# A nanobody interface on the UPF0301 protein DP2218

An arginine on a helix is the most distinctive residue of this site on DP2218 from *Desulfotalea psychrophila*. Its charged tip can donate hydrogen bonds, while its long hydrocarbon stem offers a surface for packing. The site continues across a proline-containing loop to a patch of aromatic and aliphatic side chains.

Target sequence: MRNTIKSTNSLAGYFLVSTLQMPDSRFAGQVVYVCSHNSNGALGLVINKPDCNLSFAQVLREMGMEVSRAELPSVYIGGPVSLDAAFVLYRSHPYEGNHIDITDNISLSREKELLELVVGENSSRNYLFLVGYVGWESGQLELELRDNSWLVVPGDEQVIFDLPDGEKWKAAAAYYGIDITTFNENLGYA

Starting nanobody sequence: EVQLVESGGGVVQPGGSLRLSCAASGFTFSSYDVYWYRQAAGIERELIASIIGGLPPYYVDSVKGRFTISRDNSENTMYLQMNSLRAEDTGLYYCATLYLDGFDPFFVWGQGTLVTVSS

Structure prediction before any mutation:
């Protein structure tokens, strides 16, 4: 285990796990995967909020894609910003188009070509398709971390891709020995 | 090119009202979130209100109940209605939106409009 302090460097590849002190109800019970974090700000994706009303098949057809060969996962709401922005968060594999490698094992792309490749694979466990994102301006994420609204832990490939959505929030913390449903820094009194 | 242009600032007495406007151009306004920031002299800009997605508006505690943020997508314009103004509301008011370039979000800012609350 690292002797963990919050890094003043990039948090890309980390989870932000909402705590019970989270004042913004829009993030209650949610896990955000930080995809980019630098001097300009940060980009995150909520990984445990599937949209029951939005059909991935319909989204693919609206993008002009054939939908005939693959098991189709849920569409995820990655956050409230720009709900017309689409992302593929995927288990890393070679890809020559535009993407970022967030970690050695987890990559992000916004390209339709990458989406076509992952949809064509016969395994929905290798990617999430998300619309919308969580954005922070320069310095804002660092300020939010001071409020104990988020538990910061390293991201985990299994939590992102393998666990049922309803289990991700607790599991993200539990891998580090923390019960997020009772978490506070000092185990406060009633 | 992406542009935001504020208007509606001015001098007003304590207890008065102003309505700020922010005209947007060069992008699909309806697809982007809207923010209002305030900057008092010698201080960093502070977020005071925002509309993000279809969620209820956010307001910082010091303006709740007095300020109302809104948008008119058909006119590509966002607004800040400021009521019950106080001397501490004096400052330069900026509208902003969060623009995503590739994987790197950044704010696009207007030029600012000055609000002065004095008797």
């Amino acid at each position: 285990m690292r002797n963990t302090i919050k890094s003043t460097n990039s948090l890309a590849g980390y989870f932000l796990v909402s705590t019970l002190q989270m004042p913004d109800s829009r993030f209650a019970g949610q896990v955000v995967y930080v995809c980019s974090h630098n001097s300009n700000g940060a980009l995150g994706l909520v990984i445990n909020k599937p949209d029951c009303n939005l059909s991935f098949a319909q989204v693919l057809r609206e993008m002009g894609m054939e939908v005939s060969r693959a098991e189709l996962p849920s569409v995820y709401i990655g956050g409230p910003v720009s709900l017309d922005a689409a992302f593929v968060l995927y288990r890393s594999h070679p890809y020559e188009g535009n993407h970022i490698d967030i970690t050695d094992n987890i990559s992000l792309s916004r390209e339709k070509e990458l989406l076509e490749l992952v949809v064509g694979e016969n395994s929905s466990r290798n990617y999430l398709f998300l619309v919308g994102y969580v954005g922070w301006e320069s310095g804002q994420l660092e300020l939010e971390l001071r409020d104990n609204s988020w538990l910061v832990v390293p991201g985990d490939e299994q939590v992102i891709f393998d666990l049922p959505d309803g289990e991700k929030w607790k599991a993200a913390a539990a891998y580090y020995g923390i019960d997020i449903t009772t978490f506070n820094e000092n185990l406060g009194y009633a | 090119e992406v542009q935001l242009v504020e208007s509606g600032g001015g001098v007003v007495q304590p207890g008065g009202s102003l309505r700020l406007s922010c005209a947007a151009s060069g992008f699909t306004f309806s697809s982007y979130d809207v923010y209002w920031y305030r900057q008092a002299a010698g201080i960093e800009r502070e977020l005071i209100a925002s509309i993000i997605g279809g969620l209820p508006p956010y307001y910082v505690d010091s303006v709740k109940g007095r300020f109302t943020i809104s948008r008119d997508n058909s006119e590509n314009t966002m607004y800040l209605q400021m009521n019950s103004l106080r001397a501490e509301d004096t400052g330069l008011y900026y509208c902003a939106t969060l623009y995503l370039d590739g994987f790197d979000p950044f704010f696009v800012w207007g030029q600012g409009t000055l609000v002065t609350v004095s008797s």

All structures are predicted, and designs are ranked by a computational score, not by experiment. Positions count from 1 along these sequences, not by Kabat or IMGT. Every edit is to the binder, and each variant was made from and compared with the best design at that point.

## The binder's loops and the target's proline loop

The starting nanobody had no confident pose on the target. The first trial made S31K and Y32S in CDR1 and L55D in CDR2, adding two charges and removing an aromatic ring.

This variant also lacked a confident pose, and it ranked worse. There are no reliable contacts to explain the difference.

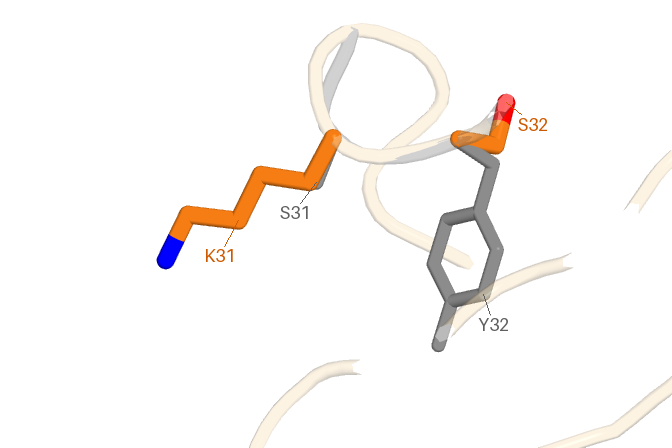
S31K and Y32S, with the old binder laid onto the new pose and no target residue near enough to draw; in all close-ups, old side chains are gray, new ones orange and target residues blue. Here and below, any dashes link polar atoms that lie close in one sampled model; the text goes by what most predictions agree on, which may be fewer bonds.

The next combination was I52L in CDR2 with Y99L and P105A in CDR3.

A pose emerged in which binder L52 packed on target P80, a natural pairing of nonpolar side chains. Binder L99 grazed target Y133, and A105 lay lightly against the target around G41 and G135. The design ranked better and became the reference. Removing proline may let CDR3 adopt a more suitable shape, although none of the three edits was isolated.

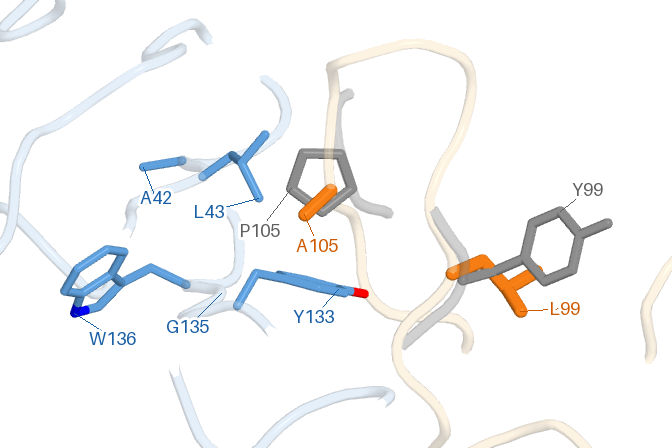
P105A and Y99L with target A42, L43, Y133, G135 and W136.

G53N then placed an amide side chain at a CDR2 position that had no steady contact.

Binder N53 formed a backbone-to-backbone hydrogen bond with target P80, and CDR1 gained contacts with target S82 and D84. However, binder D33 lost its bond to the target S82 backbone, and framework W109 lost its bond to target E137. The variant ranked worse, suggesting that the new contacts did not compensate for changes elsewhere.

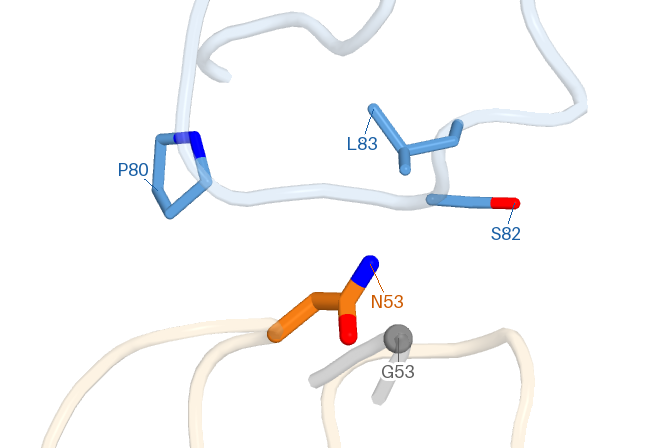
G53N with target P80, S82 and L83.

D33A, G54N and L99Q altered one residue in each CDR. Binder D33 had packed on target V81 and hydrogen-bonded to both the backbone and side chain of S82.

Binder A33 kept only the packing, N54 made no steady contact, and Q99 still barely reached target Y133. Elsewhere, binder L52 extended its packing to target R26 and F27, and the F103 backbone bonded to target S36, while W109 lost its bond to target E137. This design ranked better and took the lead. A methyl group may suit the target's valine better than a carboxylate, which is costly to shield from water, but the credit belongs to the set.

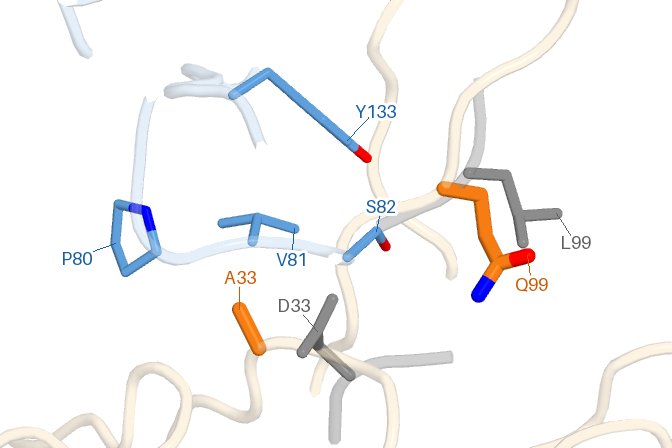
D33A and L99Q with target P80, V81, S82 and Y133.

## The arginine helix and the hydrophobic patch

L55D, Y58D and L100W changed both regions at once. In CDR2, L55 had packed on target R26 and P80, and Y58 on target D24 and R26. In CDR3, L100 had nestled among target L43, F87, R110 and Y133.

The confident pose disappeared and the design ranked far worse. Aspartate might seem a good partner for arginine, but it offers little packing surface and could be repelled by target D24. Tryptophan may also be too large for the space that leucine filled.

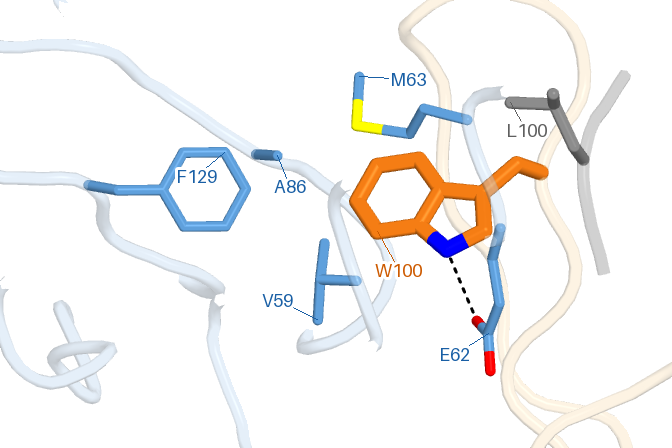
L100W, with the old binder laid onto the new pose, and target V59, E62, M63, A86 and F129.

S31G and N54T were tried with L98N, which replaced a CDR3 leucine resting on target V81, Y133 and G135.

Binder N98 packed only on target Y133 but also hydrogen-bonded to it. Binder G31 bonded to the target S82 backbone, T54 made no steady contact, and Y32 and Y37 gained packing on target S82 and E137, respectively. The ranking was about the same, so the reference was kept. The added contacts may have offset the lost leucine packing.

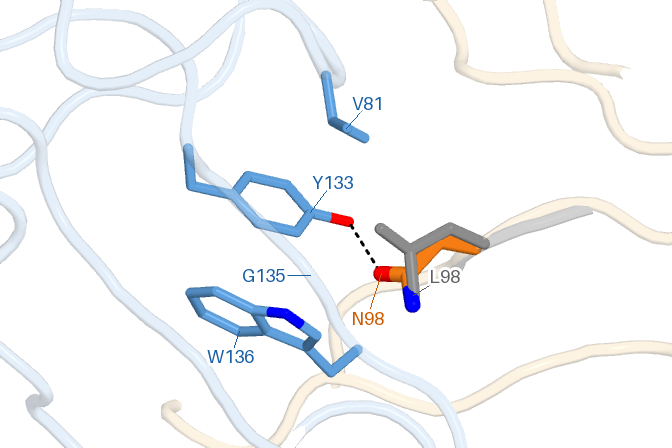
L98N with target V81, Y133, G135 and W136.

S50Q, F103D and A105I came next. Binder S50 had hydrogen-bonded to target R26, and A105 had packed on target L43. The binder's F103 had lain against target H99, I100, L108, S109 and R110.

This variant had no confident pose and ranked far worse. Replacing a broadly packed ring with a small charged group is a plausible cause, though either enlarged side chain could also have crowded the interface.

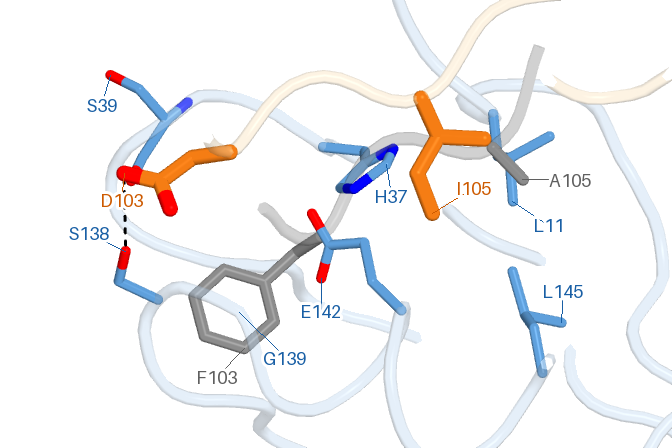
F103D and A105I, with the old binder laid onto the new pose, and target L11, H37, S39, S138, G139, E142 and L145.

A33D, L52I and A105P restored three starting residues, at positions facing target V81, the arginine helix and L43.

Binder D33 barely touched target V81, and P105 packed on target G41 and A42 in place of L43. Binder I52 made a backbone hydrogen bond to target R26 but lacked the leucine's packing, and S50, L55 and Y58 each lost a contact. Despite new contacts from binder Y32, the design ranked worse. Isoleucine branches closer to the backbone than leucine and may fit this surface less well.

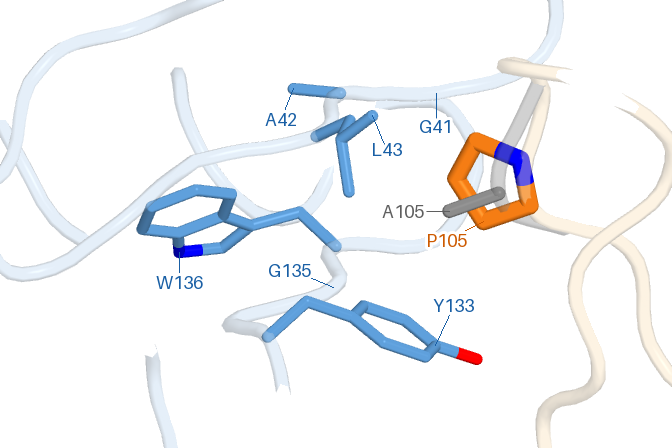
A105P with target G41, A42, L43, Y133, G135 and W136.

V34I, at a CDR1 position without steady contact, was combined with L98N and D104S. Binder D104 had hydrogen-bonded to target N38.

Binder N98 again bonded to target Y133 and I34 stayed off the target, while the shorter S104 only brushed target S36 and N38. Binder S31 and Y32 gained hydrogen bonds, but A33, L55 and Y58 lost packing on target V81, P80 and R26, respectively. The design ranked worse, consistent with added polar contacts failing to make up for these losses.

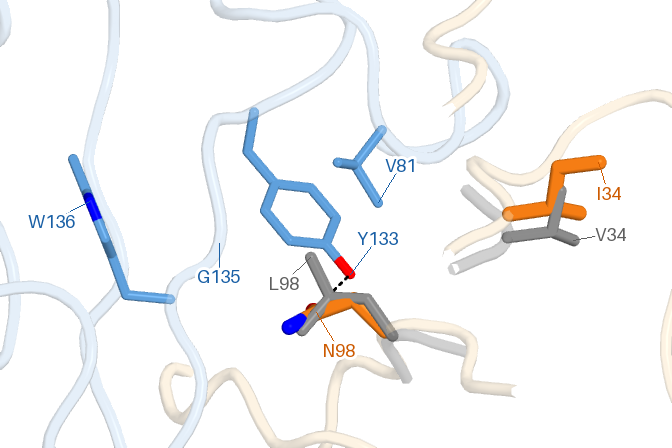
L98N and V34I with target V81, Y133, G135 and W136.

## CDR1 and the edges of the site

S31G was then made alone, removing the side chain of a residue whose backbone hydrogen-bonded to target S82.

The bond now joined the backbones of binder G31 and target S82, and the design ranked better, becoming the new reference. Here the gain can be assigned to one edit. Glycine permits backbone angles that other residues disfavor, which may ease the pairing of the two loops.

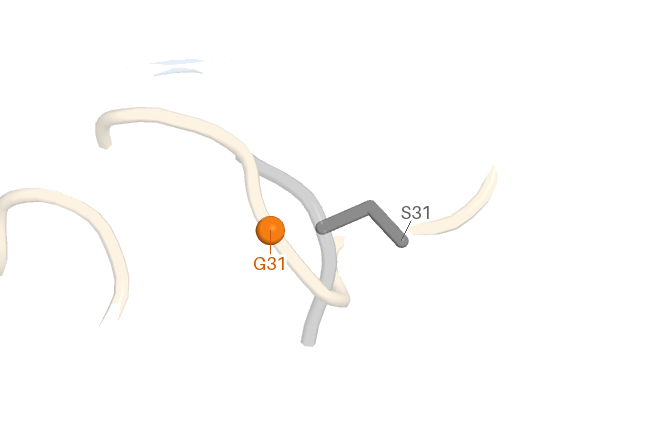
S31G, with no target residue close enough to be drawn.

G31P changed that position again, alongside the CDR3 reversions Q99Y and A105P.

No confident pose remained, and the variant ranked far worse. Proline restricts the backbone and has no amide hydrogen, so it could disrupt the CDR1 pairing. Binder P105 had allowed a pose earlier and is unlikely to be the whole explanation.

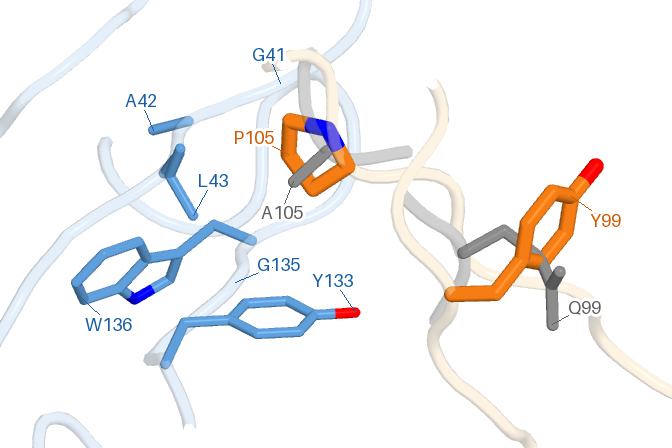
A105P and Q99Y with target G41, A42, L43, Y133, G135 and W136.

S50Y, Q99M and G102Y put aromatic rings at two small positions, including a CDR3 glycine whose backbone bonded to target R110.

Binder Y102 kept that bond and added packing on target N98, while M99 barely met target Y133. Binder Y50 bonded to target D24 instead of R26. Binder L52 and Y58 also lost their packing on the arginine, as Y58 engaged target P23 and D104 bonded to target N40. The design ranked about the same and was not adopted, suggesting a roughly even exchange of contacts.

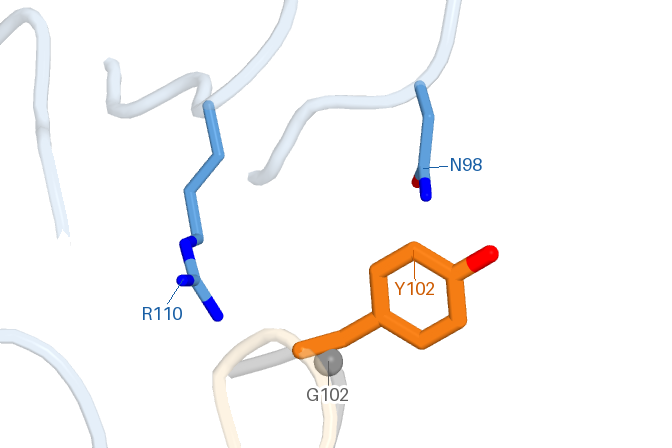
G102Y with target N98 and R110.

## Size and charge in CDR2 and CDR3

Y35H and Q99L changed residues that only grazed target G135 and Y133, while L55W enlarged a side chain lying on target R26 and P80.

The design ranked far worse, without a confident pose. Since binder L99 had been tolerated before, the bulky tryptophan or the change at position 35 is the likelier cause.

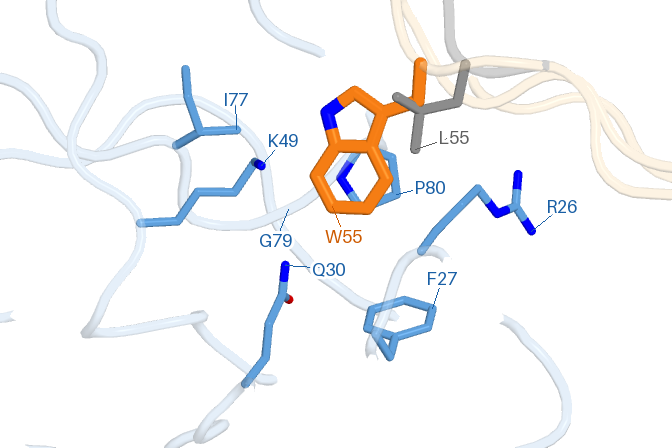
L55W with target R26, F27, Q30, K49, I77, G79 and P80.

L52D and L100E, accompanied by Q99M, replaced two well-packed leucines with acids.

Again there was no confident pose, and the ranking was far worse. Each leucine had touched a target arginine, but also nonpolar groups. Burying a carboxylate among target L43, F87 and Y133 would probably cost more than the nearby charge could repay.

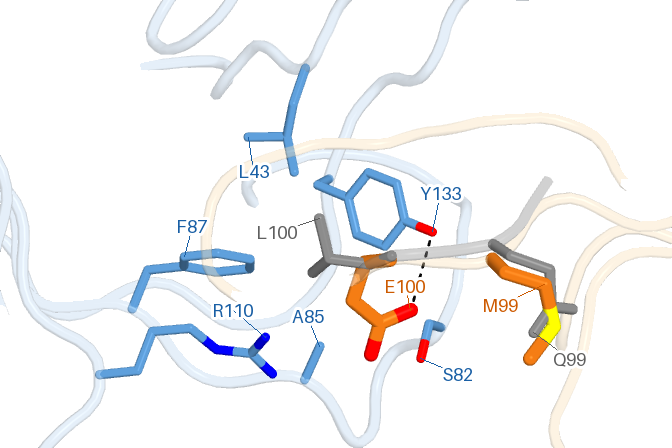
L100E and Q99M with target L43, S82, A85, F87, R110 and Y133.

L52I, L98N and D104S brought together substitutions at the contacts with target R26, Y133 and N38.

Each had appeared in a design with a confident pose, yet this combination had none and ranked far worse. Modest losses in CDR2 and CDR3 may have accumulated.

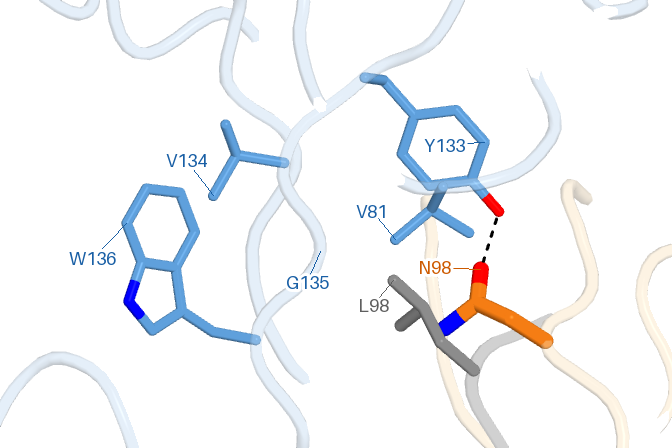
L98N with target V81, Y133, V134, G135 and W136.

L52E placed a longer acid by the target's arginine, together with L98N and with G53S at a position barely touching target P80.

Binder E52 formed a salt bridge with target R26 and still packed on P80. Binder S53 bonded to the target P80 backbone and packed on L83, while N98 packed on target V81 and Y133 and bonded to the latter. CDR1 contacts rearranged, binder S50 lost its bond to target R26, and Y58 left target D24. The ranking was about the same, leaving the reference unchanged. Glutamate's extra methylene may let it pack and pair its charge where aspartate cannot.

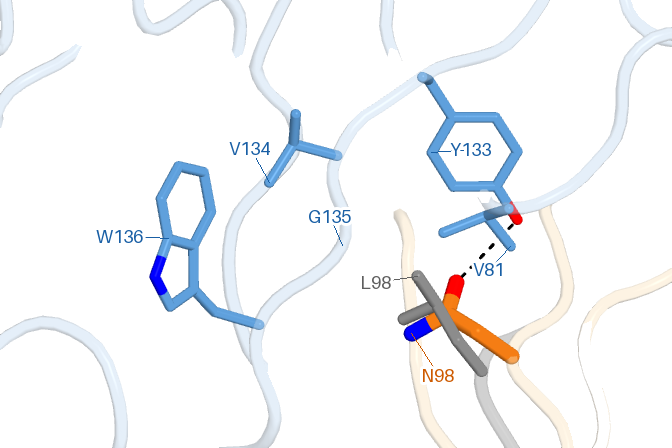
L98N with target V81, Y133, V134, G135 and W136.

G31H, L98W and G102A enlarged two backbone-bonding glycines and the leucine beside target G135.

The variant lost its confident pose and ranked far worse. Binder position 102 had accepted tyrosine, so crowding at 98 or the loss of glycine at 31 seems more likely to be responsible.

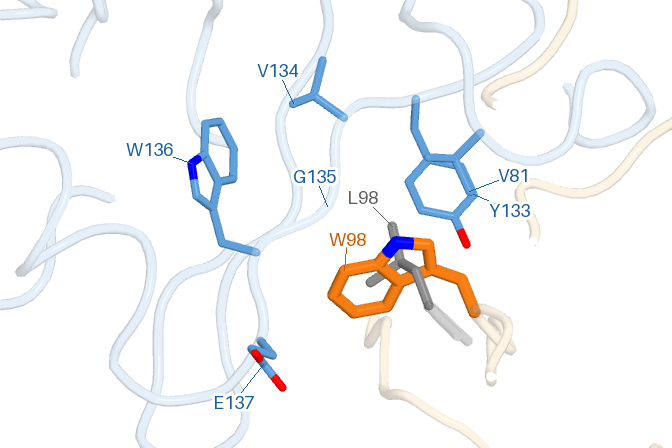
L98W with target V81, Y133, V134, G135, W136 and E137.

L52E was also combined with G53N and F106Y, which added a hydroxyl to a CDR3 ring that scarcely touched target N40.

The salt bridge reappeared, binder N53 contacted the target as S53 had, and Y106 remained peripheral. Binder N54 and D104 gained contacts with target L83 and S36, but G31 lost its backbone-to-backbone pairing, and S50 and Y58 lost the same contacts as in the other glutamate variant. The design ranked worse. That agrees with G53N alone, although the contacts do not clearly explain why the two glutamate variants differ.

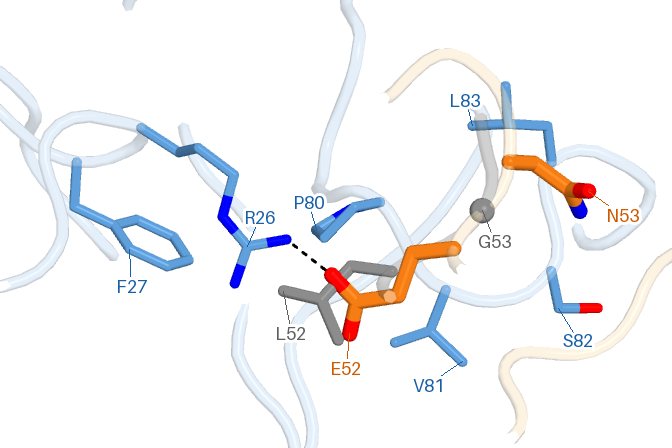
L52E and G53N with target R26, F27, P80, V81, S82 and L83.

## What the target wants from a binder

The best design overall came from the single S31G trial and carries S31G, D33A, I52L, G54N, Y99Q and P105A. It ranked far better than the start, with a moderately confident predicted interface.

Final nanobody sequence: EVQLVESGGGVVQPGGSLRLSCAASGFTFSGYAVYWYRQAAGIERELIASILGNLPPYYVDSVKGRFTISRDNSENTMYLQMNSLRAEDTGLYYCATLQLDGFDAFFVWGQGTLVTVSS

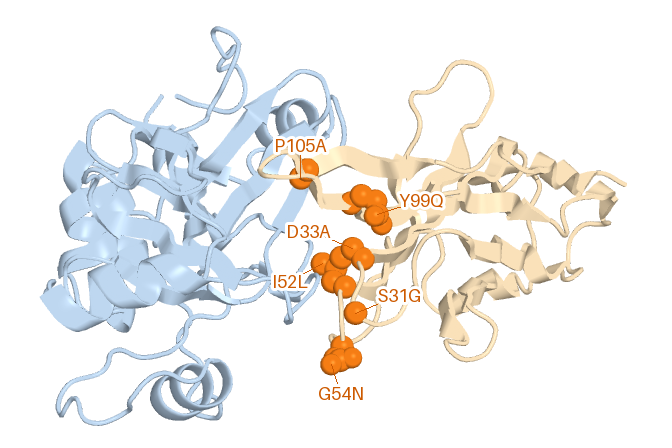
The final complex, with the target pale blue, the binder pale orange and side chains that differ from the start as orange spheres.

The predictions favor surrounding target R26 with packing from binder L52, L55 and Y58, plus a hydrogen bond from S50. Designs with a salt bridge there ranked no better. Against target V81 and S82, they favor the small binder residues A33 and G31, although only the glycine was tested alone.

In CDR3, they favor leucines at 98 and 100 around target Y133, an aromatic ring at 103 against target I100 and L108, and alanine at 105 on target L43. Binder D104 and the G102 backbone supply hydrogen bonds to target N38 and R110. Binder F107 and W109, never varied, pack around target E137, while positions 54 and 99 contribute little contact.

The predictions disfavor asparagine at binder position 53. On the weaker evidence of combined edits, they also disfavor aspartate at 52, 55, 58 or 103, glutamate at 100, tryptophan at 55, 98 or 100, isoleucine at 52, serine at 104 and proline at 31 or 105. Overall, they favor preserving well-fitted nonpolar packing over trading it for extra hydrogen bonds or charges.